Designing an antibody against a TonB family C-terminal domain

The target is a TonB family C-terminal domain-containing protein from Flavobacteriales.

Target sequence, whose residues carry no prefix below: MKNSILTIFIVCISGISFAQNKIEKCNTVAQEKQKSCKDHLIADLISDYAEYPEHALNNSHEGTVYVRFTTNANSDLQNVRILGKSDAELADAAKSAIEKFSHSDAKSLLAQNEVYRIPVRFEAQ

Starting antibody Fv, with heavy (H:) and light (L:) chains each numbered sequentially: VH: EVQLVESGGGLVQPGGSLRLSCAASGFDDMYNTISWVRQAPGKGLEWVSLIDLYGRDKYYADSVKGRFTISRDNSKNTLYLQMNSLRAEDTAVYYCARDKNFVPFPQADVWGQGTLVTVSS VL: DIQMTQSPSSLSASVGDRVTITCQASQDIDDDLNWYQQKPGKAPKLLIYDATTLQTGVPSRFSGSGSGTDFTFTISSLQPEDIATYYCQQGEDYDGTFGQGTKVEIK

Co-folded model of the target and the binder:
């Protein structure tokens, strides 16, 4: 029972702990690269919340949507908006990914009082 | 200490070609986007081209579309601008500039010294 | 294209004067505006990004304000080393258009 409970607990927690460990490894690169290193990993996490719109996928609509948002002292996401021009359907999907991420435990990985500009990619495999 | 060094400028006749290089040190192509910005003698700054950090998405000013090609070689930390069908109005100092983040929206905090391109008969 | 209209094209002021430069975007760009300083014969230098945020190492006499379409750059007390041309640039779209520049000189 001990090993089974620990295994289940580790599997349930390890996703965020693994991401946190990766982000903390960015502290070992040159100081000027640390934000970009961390932002790249955050972008990958946010992309995991993106759902490819069925209509866009069926019509081979691909693209990258760029999202800007800020964080406050509690790492709450604020001022979410799309940068540049993008397909409206993909832009809506990217906003939904940000919304899902903002309500997840993973948002604790965001820095406080920070500006994020991140890509959300929609690529057919 | 991020540094950018442009090279490949020179005198060329109208209709000719040049390839500019921008050698980068102190950063990885995985982290930041880089742009070409030019400045004609006695004139203001003009954005020319931008490439994303993966080398996939390439963007050009209307004035150079179809004539200029941006590329990057991540193994050499080098950005290139292939300029074909050059015109007198392409005469300028060409800067490469690194953006603060890795999305292709300019916010350039590191600039090279520039390389002069003169298009003249 | 997002057009950036900068005013004035040039100005002369005395050391210690307050200097104000304006930049107007042809469409709403939120706070995606940068201000650069370029001294003669040198590459541009980023002073302000996101309309109001000072770049690290930039003196506090420089400031920016505005959002949407109307932006202002201010030097609270002009110094001799501030002789330069100043440019705004939008960061809302890929093409990053610049204003025409404002040349600042000492009287």
């Amino acid at each position: 029972m001990k090993n089974s409970i620990l295994t289940i607990f580790i599997v349930c927690i390890s996703g965020i702990s693994f991401a946190q460990n990766k982000i903390e490894k960015c502290n070992t690169v040159a100081q000027e690269k640390q934000k970009s290193c961390k932002d790249h990993l955050i972008a990958d996490l946010i992309s995991d919340y993106a759902e490819y719109p069925e209509h866009a996928l069926n019509n081979s609509h691909e693209g990258t949507v760029y999202v800007r948002f800020t964080t406050n002292a509690n790492s709450d996401l604020q001022n979410v908006r799309i940068l540049g021009k993008s397909d409206a359907e993909l832009a809506d999907a990217a906003k939904s990914a940000i919304e899902k991420f903002s309500h997840s435990d993973a948002k604790s990985l965001l820095a406080q009082n920070e500006v994020y500009r991140i890509p959300v990619r929609f690529e057919a495999q | 200490e991020v540094q950018l060094v442009e090279s490949g400028g020179g005198l060329v006749q109208p209709g000719g070609s040049l390839r500019l290089s921008c050698a980068a040190s102190g950063f990885d192509d995985m982290y930041n986007t880089i742009s070409w910005v030019r400045q004609a003698p006695g004139k203001g700054l003009e954005w020319v081209s931008l490439i994303d950090l993966y080398g996939r998405d390439k963007y050009y000013a209307d004035s150079v579309k179809g004539r200029f090609t941006i590329s990057r070689d991540n193994s050499k930390n080098t950005l290139y601008l292939q300029m074909n069908s050059l015109r007198a109005e392409d005469t300028a100092v060409y800067y490469c500039a690194r953006d603060k983040n890795f999305v292709p929206f300019p916010q350039a905090d590191v600039w090279g010294q520039g390389t002069l391109v003169t298009v003249s008969s | 294209d997002i057009q950036m209209t900068q005013s004035p094209s040039s100005l002369s002021a005395s050391v210690g004067d307050r200097v104000t430069i304006t930049c107007q975007a042809s469409q709403d760009i939120d706070d995606d505006l940068n201000w650069y300083q370029q001294k003669p014969g040198k590459a541009p230098k980023l002073l302000i990004y996101d309309a109001t945020t000072l770049q690290t190492g930039v003196p506090s006499r420089f400031s920016g304000s505005g959002s949407g379409t109307d932006f202002t750059f201010t030097i609270s007390s002009l110094q001799p080393e501030d002789i330069a041309t100043y440019y705004c640039q939008q960061g809302e779209d890929y093409d990053g258009t610049f204003g025409q520049g404002t040349k600042v000189e000492i009287k």

All structures and effects on binding described here are computed, not measured.

In CDR-L3, L:Glu92 forms a salt bridge with Arg81 and L:Asp93 grazes Gly84. How does a mutant with L:Glu92→His and L:Asp93→Leu compare with the starting design?

Prediction: It probably outperforms it, and becomes the baseline. The salt bridge goes, and both new side chains only brush the target. Shedding negative charge may suit this already acidic light chain, though the contacts offer no clear explanation.

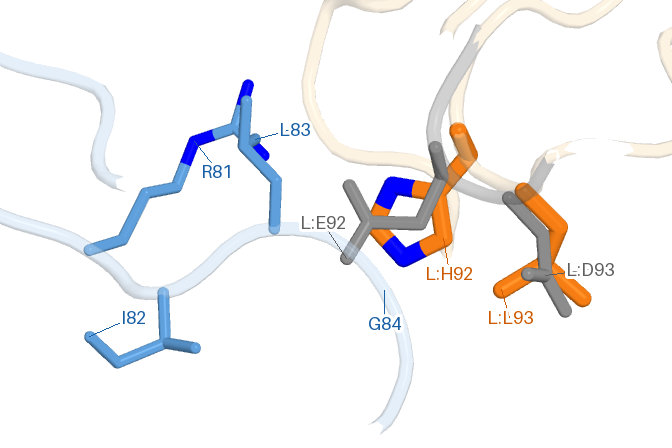
L:Glu92→His and L:Asp93→Leu near Arg81 and Gly84, with old side chains gray, new ones orange and target residues blue. Each close-up shows one of several predicted models, with close polar atoms joined by dashes; some don't hold up in repeat predictions, and the text doesn't count them.

H:Asn101 in CDR-H3 grazes Arg117, while L:Asp32 in CDR-L1 pairs with Arg81 and Arg117. How would H:Asn101→Lys with L:Asp32→Asn change engagement?

Prediction: It weakens engagement greatly, leaving no reliable binding pose. Adding a positive charge and removing a negative one beside arginines is plausibly unfavorable.

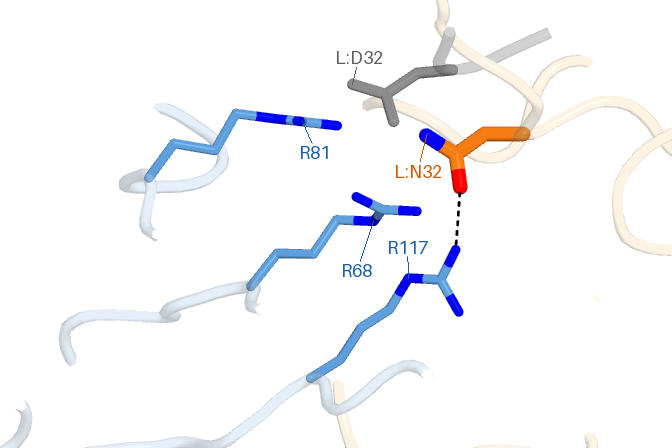
L:Asp32→Asn with Arg68, Arg81 and Arg117.

H:Asp28 in CDR-H1 forms a salt bridge with Lys33, and H:Phe105 in CDR-H3 rests against Tyr66, Leu83 and Gly84. Do H:Asp28→Phe and H:Phe105→Pro together affect binding?

Prediction: They seem to, and binding weakens. H:Phe28 finds no stable partner, and H:Pro105 keeps only Leu83. New contacts from H:Val103 and L:Tyr94 apparently cannot replace the lost charge pair and aromatic packing.

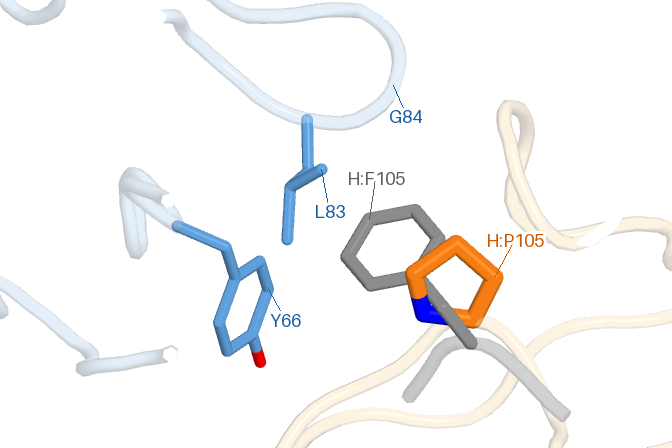
H:Phe105→Pro with Tyr66, Leu83 and Gly84.

L:Asp31 in CDR-L1 pairs with Arg68 and Arg81. Is L:Asp31→Gln, combined with H:Phe105→Trp on the Tyr66 patch, expected to increase affinity?

Prediction: No, a large decrease is expected. Neutral L:Gln31 loses the salt bridges, while H:Trp105 lies against Leu83 and Arg117, giving up Tyr66 and Gly84. The larger ring may fit poorly, but either substitution could be responsible.

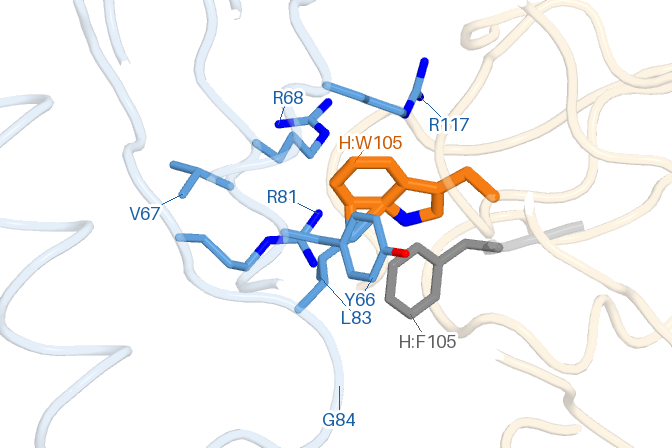
H:Phe105→Trp with Tyr66, Leu83, Gly84 and Arg117.

H:Pro104 in CDR-H3 sits against Tyr66, and L:Asp32 pairs with Arg81 and Arg117. How does H:Pro104→Met with L:Asp32→Arg compare with the baseline?

Prediction: It probably underperforms by a wide margin. H:Met104 still reaches Tyr66, but the antibody shifts and H:Val103 loses Tyr66 and Ile118. L:Arg32 now lies against Arg117, so repulsion likely replaces attraction.

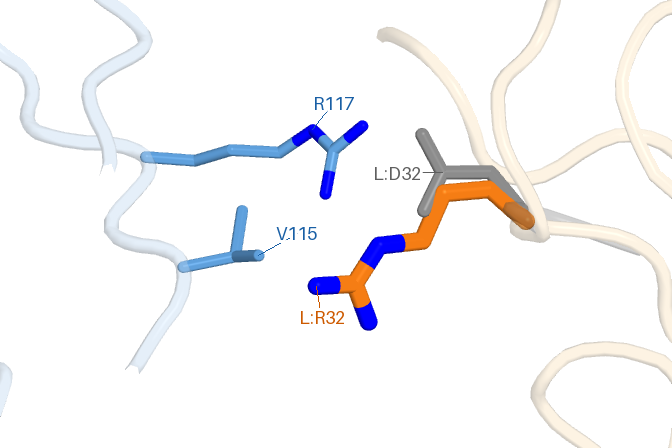
L:Asp32→Arg with Val115 and Arg117, the two designs overlaid.

H:Val103 nestles against Tyr66, Arg117 and Ile118, beside H:Pro104 on Tyr66. How would H:Val103→Ser with H:Pro104→Ser change engagement?

Prediction: It weakens engagement sharply, and no dependable pose emerges. Small polar serines presumably cover this largely nonpolar strand surface poorly and loosen the loop.

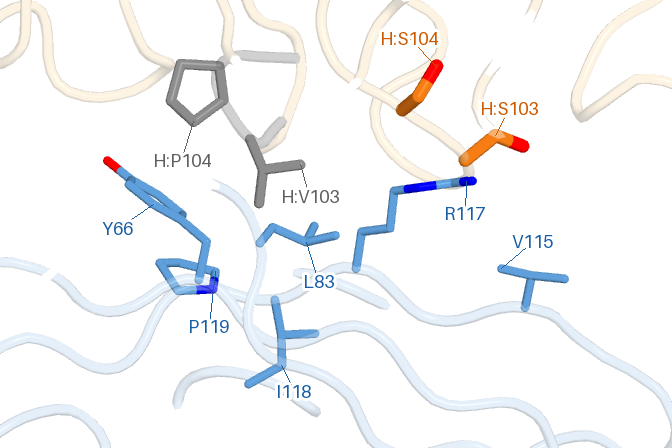
H:Val103→Ser and H:Pro104→Ser, overlaid on the baseline pose, with Tyr66, Arg117 and Ile118.

H:Asn101 makes only glancing contact with Arg117. Does H:Asn101→Pro alone affect binding?

Prediction: It seems to, and binding weakens severely, with no trustworthy pose. Proline restricts the backbone and removes its amide hydrogen, so this position may matter for the shape of CDR-H3.

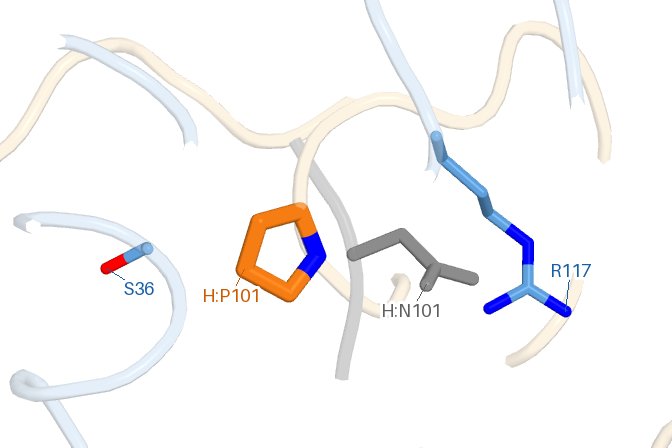
H:Asn101→Pro with Ser36 and Arg117.

L:Tyr94 in CDR-L3 hydrogen-bonds to the backbone of Lys85, and H:Phe105 covers Tyr66, Leu83 and Gly84. Is H:Phe105→Leu with L:Tyr94→Pro expected to increase affinity?

Prediction: No, a large decrease is expected. H:Leu105 retains only Leu83, and L:Pro94 makes no lasting contact. Nonpolar character alone may not suffice at H:105, although the lost hydrogen bond could also explain the drop.

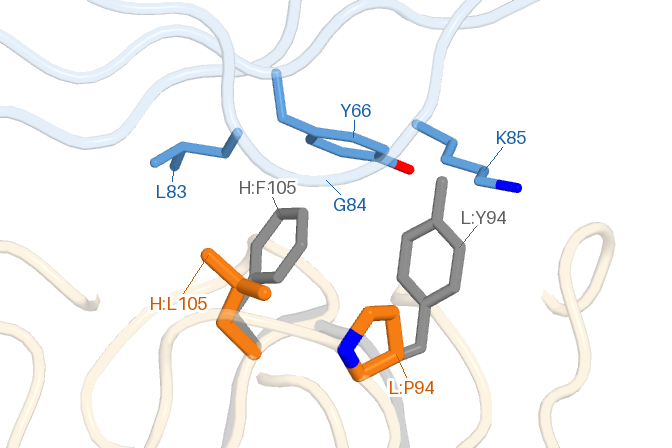
H:Phe105→Leu and L:Tyr94→Pro with Tyr66, Leu83, Gly84 and Lys85.

H:Gly55 in CDR-H2 has no stable contact with the target. How does H:Gly55→Arg compare with the baseline?

Prediction: It probably outperforms it, and is carried forward. H:Arg55 packs against Arg121 despite their like charges, while H:Arg56 leaves Arg121 and loses its salt bridge with Glu123. Hydrogen bonds appear from H:Val2 to Glu32, H:Tyr31 to Ser36 and H:Tyr59 to Tyr66. Arginines can stack, and the gain may reflect both this packing and the wider readjustment.

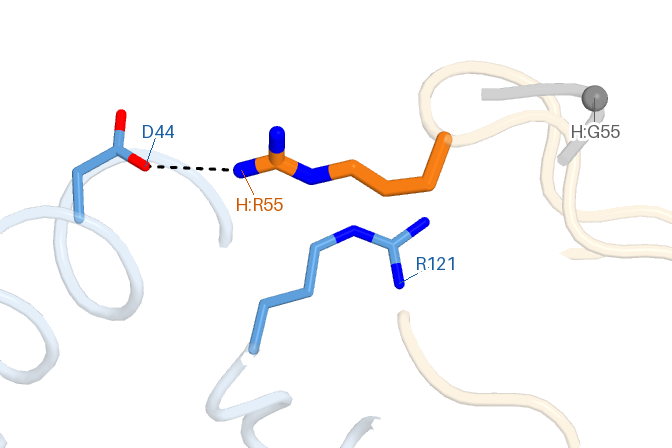
H:Gly55→Arg with Asp44 and Arg121, the two designs overlaid.

H:Pro104 lies against Tyr66. How would H:Pro104→Ser on its own change engagement?

Prediction: It weakens engagement greatly, and the pose becomes uncertain. This happens even with H:Val103 intact. Since the methionine mutant also fared badly while touching Tyr66, proline's rigidity may count as much as its packing.

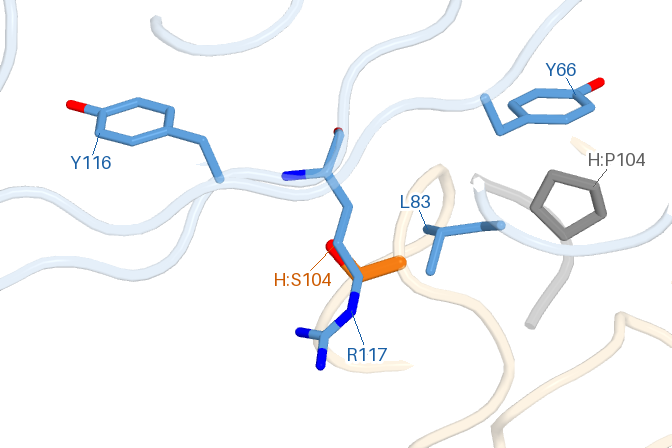
H:Pro104→Ser, overlaid on the baseline pose, with Tyr66 and Arg117.

H:Arg55 leans on Arg121, and H:Phe105 on Tyr66, Leu83 and Gly84. Do H:Arg55→Tyr and H:Phe105→Gly together affect binding?

Prediction: They seem to, and binding weakens greatly. H:Tyr55 spreads over Thr64, Pro119 and Arg121, but H:Gly105 holds nothing, and contacts with Glu32 and Lys33 fall away. The missing phenyl ring is the likelier cause, though this pair cannot establish that.

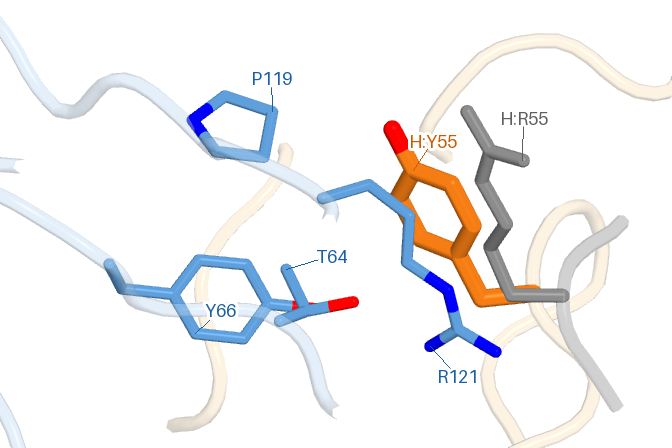
H:Arg55→Tyr with Thr64, Pro119 and Arg121, the two designs overlaid.

H:Asp57 in CDR-H2 grazes Tyr66, while H:Phe102 in CDR-H3 packs against Asp39, His40, Ala43 and Pro119. Is H:Asp57→Lys with H:Phe102→Ile expected to increase affinity?

Prediction: Yes, an increase is expected, and both substitutions join the baseline. H:Lys57 has no steady partner, H:Ile102 trades Ala43 for Ser36, and H:Asn101 loses a hydrogen bond to Arg117. A compact branched side chain may fit better between helix and strand, but the charge reversal could also contribute.

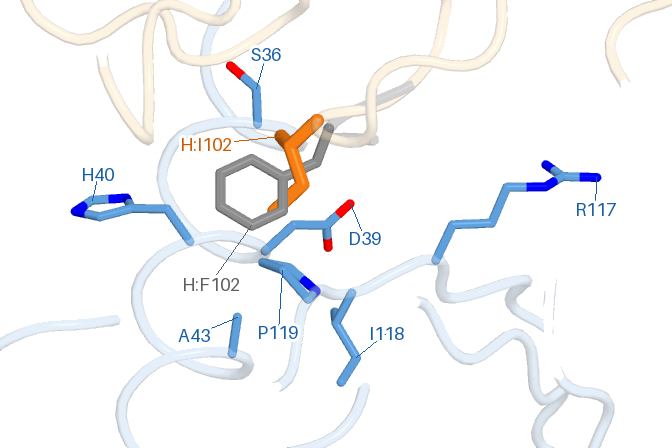
H:Phe102→Ile with Ser36, Asp39, His40, Ala43 and Pro119.

L:His92 only brushes Gly84. How does L:His92→Glu, which restores the starting residue, compare with the baseline?

Prediction: It probably underperforms by a wide margin, even though the salt bridge with Arg81 returns. The contacts do not explain this. Another carboxylate may crowd the acidic CDR-L1 residues around Arg81, and the result suggests that histidine contributed to the first mutant's gain.

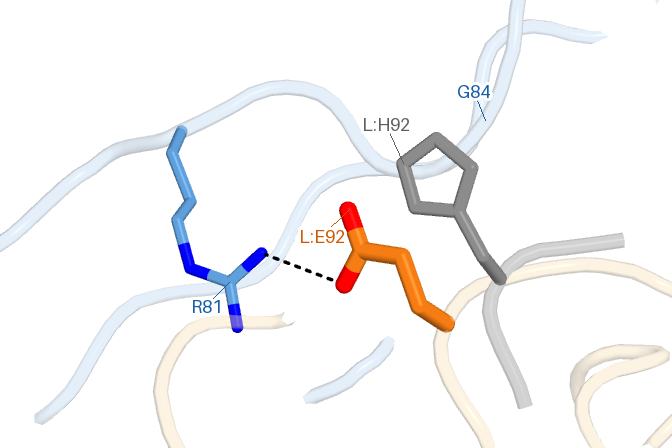
L:His92→Glu with Arg81 and Gly84.

H:Tyr31 in CDR-H1 lies along Ser36, Cys37 and His40, with a backbone hydrogen bond to Ser36, and L:Asp32 now pairs only with Arg81. How would H:Tyr31→Asp with L:Asp32→Glu change engagement?

Prediction: It weakens engagement greatly. L:Glu32 keeps the salt bridge, but H:Asp31 merely grazes His40, and its neighbors lose Val29 and Lys33. Lost aromatic packing on the helix is the likelier cause, though glutamate's extra length may also hurt.

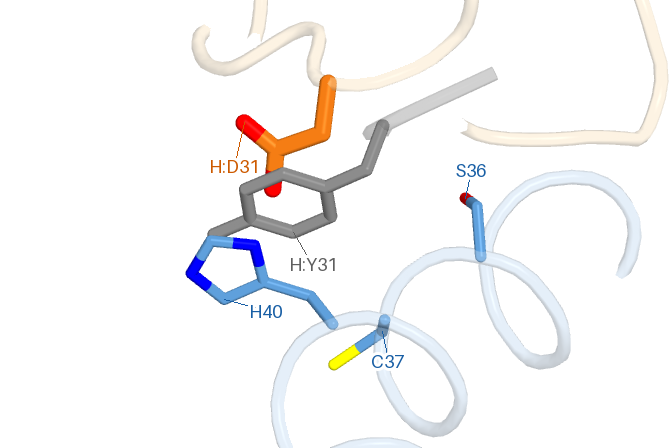
H:Tyr31→Asp with Ser36, Cys37 and His40.

In the current baseline, H:Asn101 packs against Arg117. Does H:Asn101→Pro affect binding in this setting?

Prediction: It seems to, and binding again weakens severely, without a credible pose. The intervening substitutions do not rescue it, which fits a backbone constraint within CDR-H3.

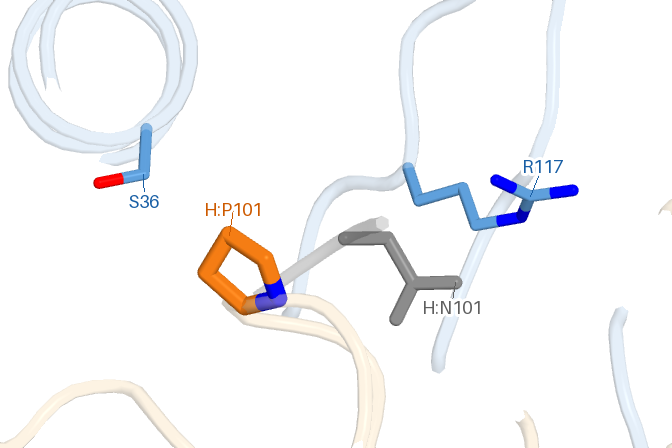
H:Asn101→Pro in the updated baseline, with Ser36 and Arg117.

H:Leu53 in CDR-H2 makes no lasting contact with the target. Is H:Leu53→Trp expected to increase affinity?

Prediction: No, little change is expected, and leucine stays. Tryptophan finds no partner either. H:Arg56 regains its salt bridge with Glu123, while H:Tyr54 loses His40 and Asp44 and H:Arg55 loses Pro119, changes that may roughly cancel.

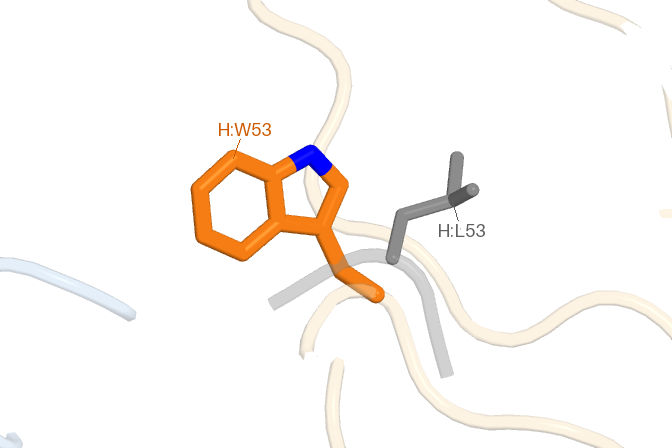
H:Leu53→Trp, with no target residue near enough to draw.

H:Met30 in CDR-H1 rests on Lys33. How does H:Met30→Phe compare with the baseline?

Prediction: It probably underperforms it. H:Phe30 makes no stable contact, H:Asp29 loses Val29, and H:Tyr31 loses its hydrogen bond to Ser36. Flexible methionine may follow the lysine's hydrocarbon stem better than a rigid ring can.

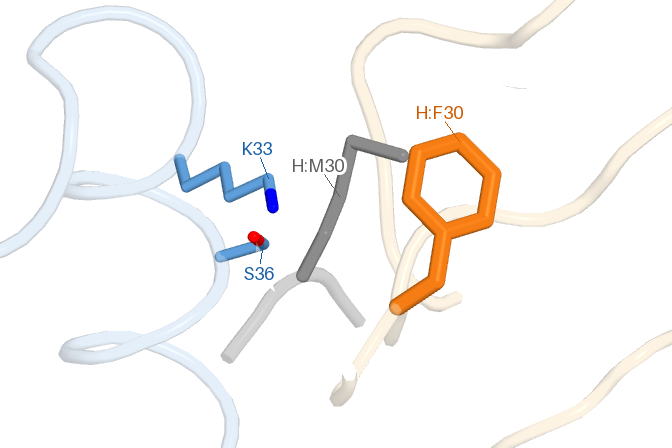
H:Met30→Phe with Lys33 and Ser36.

The best design overall carries H:Gly55→Arg, H:Asp57→Lys, H:Phe102→Ile, L:Glu92→His and L:Asp93→Leu. It is predicted to bind far better than the starting design, with a confidently modelled interface.

Its sequence: VH: EVQLVESGGGLVQPGGSLRLSCAASGFDDMYNTISWVRQAPGKGLEWVSLIDLYRRKKYYADSVKGRFTISRDNSKNTLYLQMNSLRAEDTAVYYCARDKNIVPFPQADVWGQGTLVTVSS VL: DIQMTQSPSSLSASVGDRVTITCQASQDIDDDLNWYQQKPGKAPKLLIYDATTLQTGVPSRFSGSGSGTDFTFTISSLQPEDIATYYCQQGHLYDGTFGQGTKVEIK

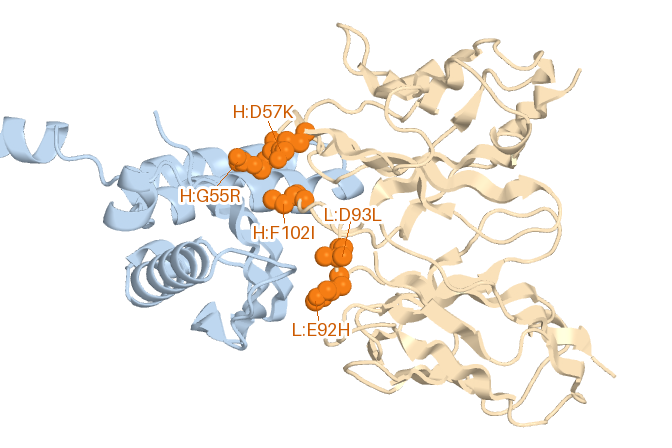
The final complex, with the target pale blue, the binder pale orange and side chains that differ from the start as orange spheres.

The predictions favor a nonpolar CDR-H3 core: H:Ile102 between the target's helix and Pro119, H:Val103 against Tyr66, Arg117 and Ile118, rigid H:Pro104 on Tyr66, and H:Phe105 spanning Tyr66, Leu83 and Gly84. Every replacement at H:105 loses Tyr66, though each comes with a second substitution. H:Asn101 is best kept beside Arg117.

Around that core, they favor flexible H:Met30 on Lys33, aromatic H:Tyr31 along Ser36, Cys37 and His40, and a long side chain, H:Arg55, against Pro119 and Arg121. Aspartates at L:30, L:31 and L:32 meet Arg81, and L:Asp50 meets Arg117.

The clearest things to avoid are proline at H:101, serine at H:104, phenylalanine at H:30 and glutamate at L:92. Paired substitutions also caution against removing the CDR-L1 negative charges or placing positive ones beside Arg117. Even so, L:92 shows that an added salt bridge need not improve predicted binding.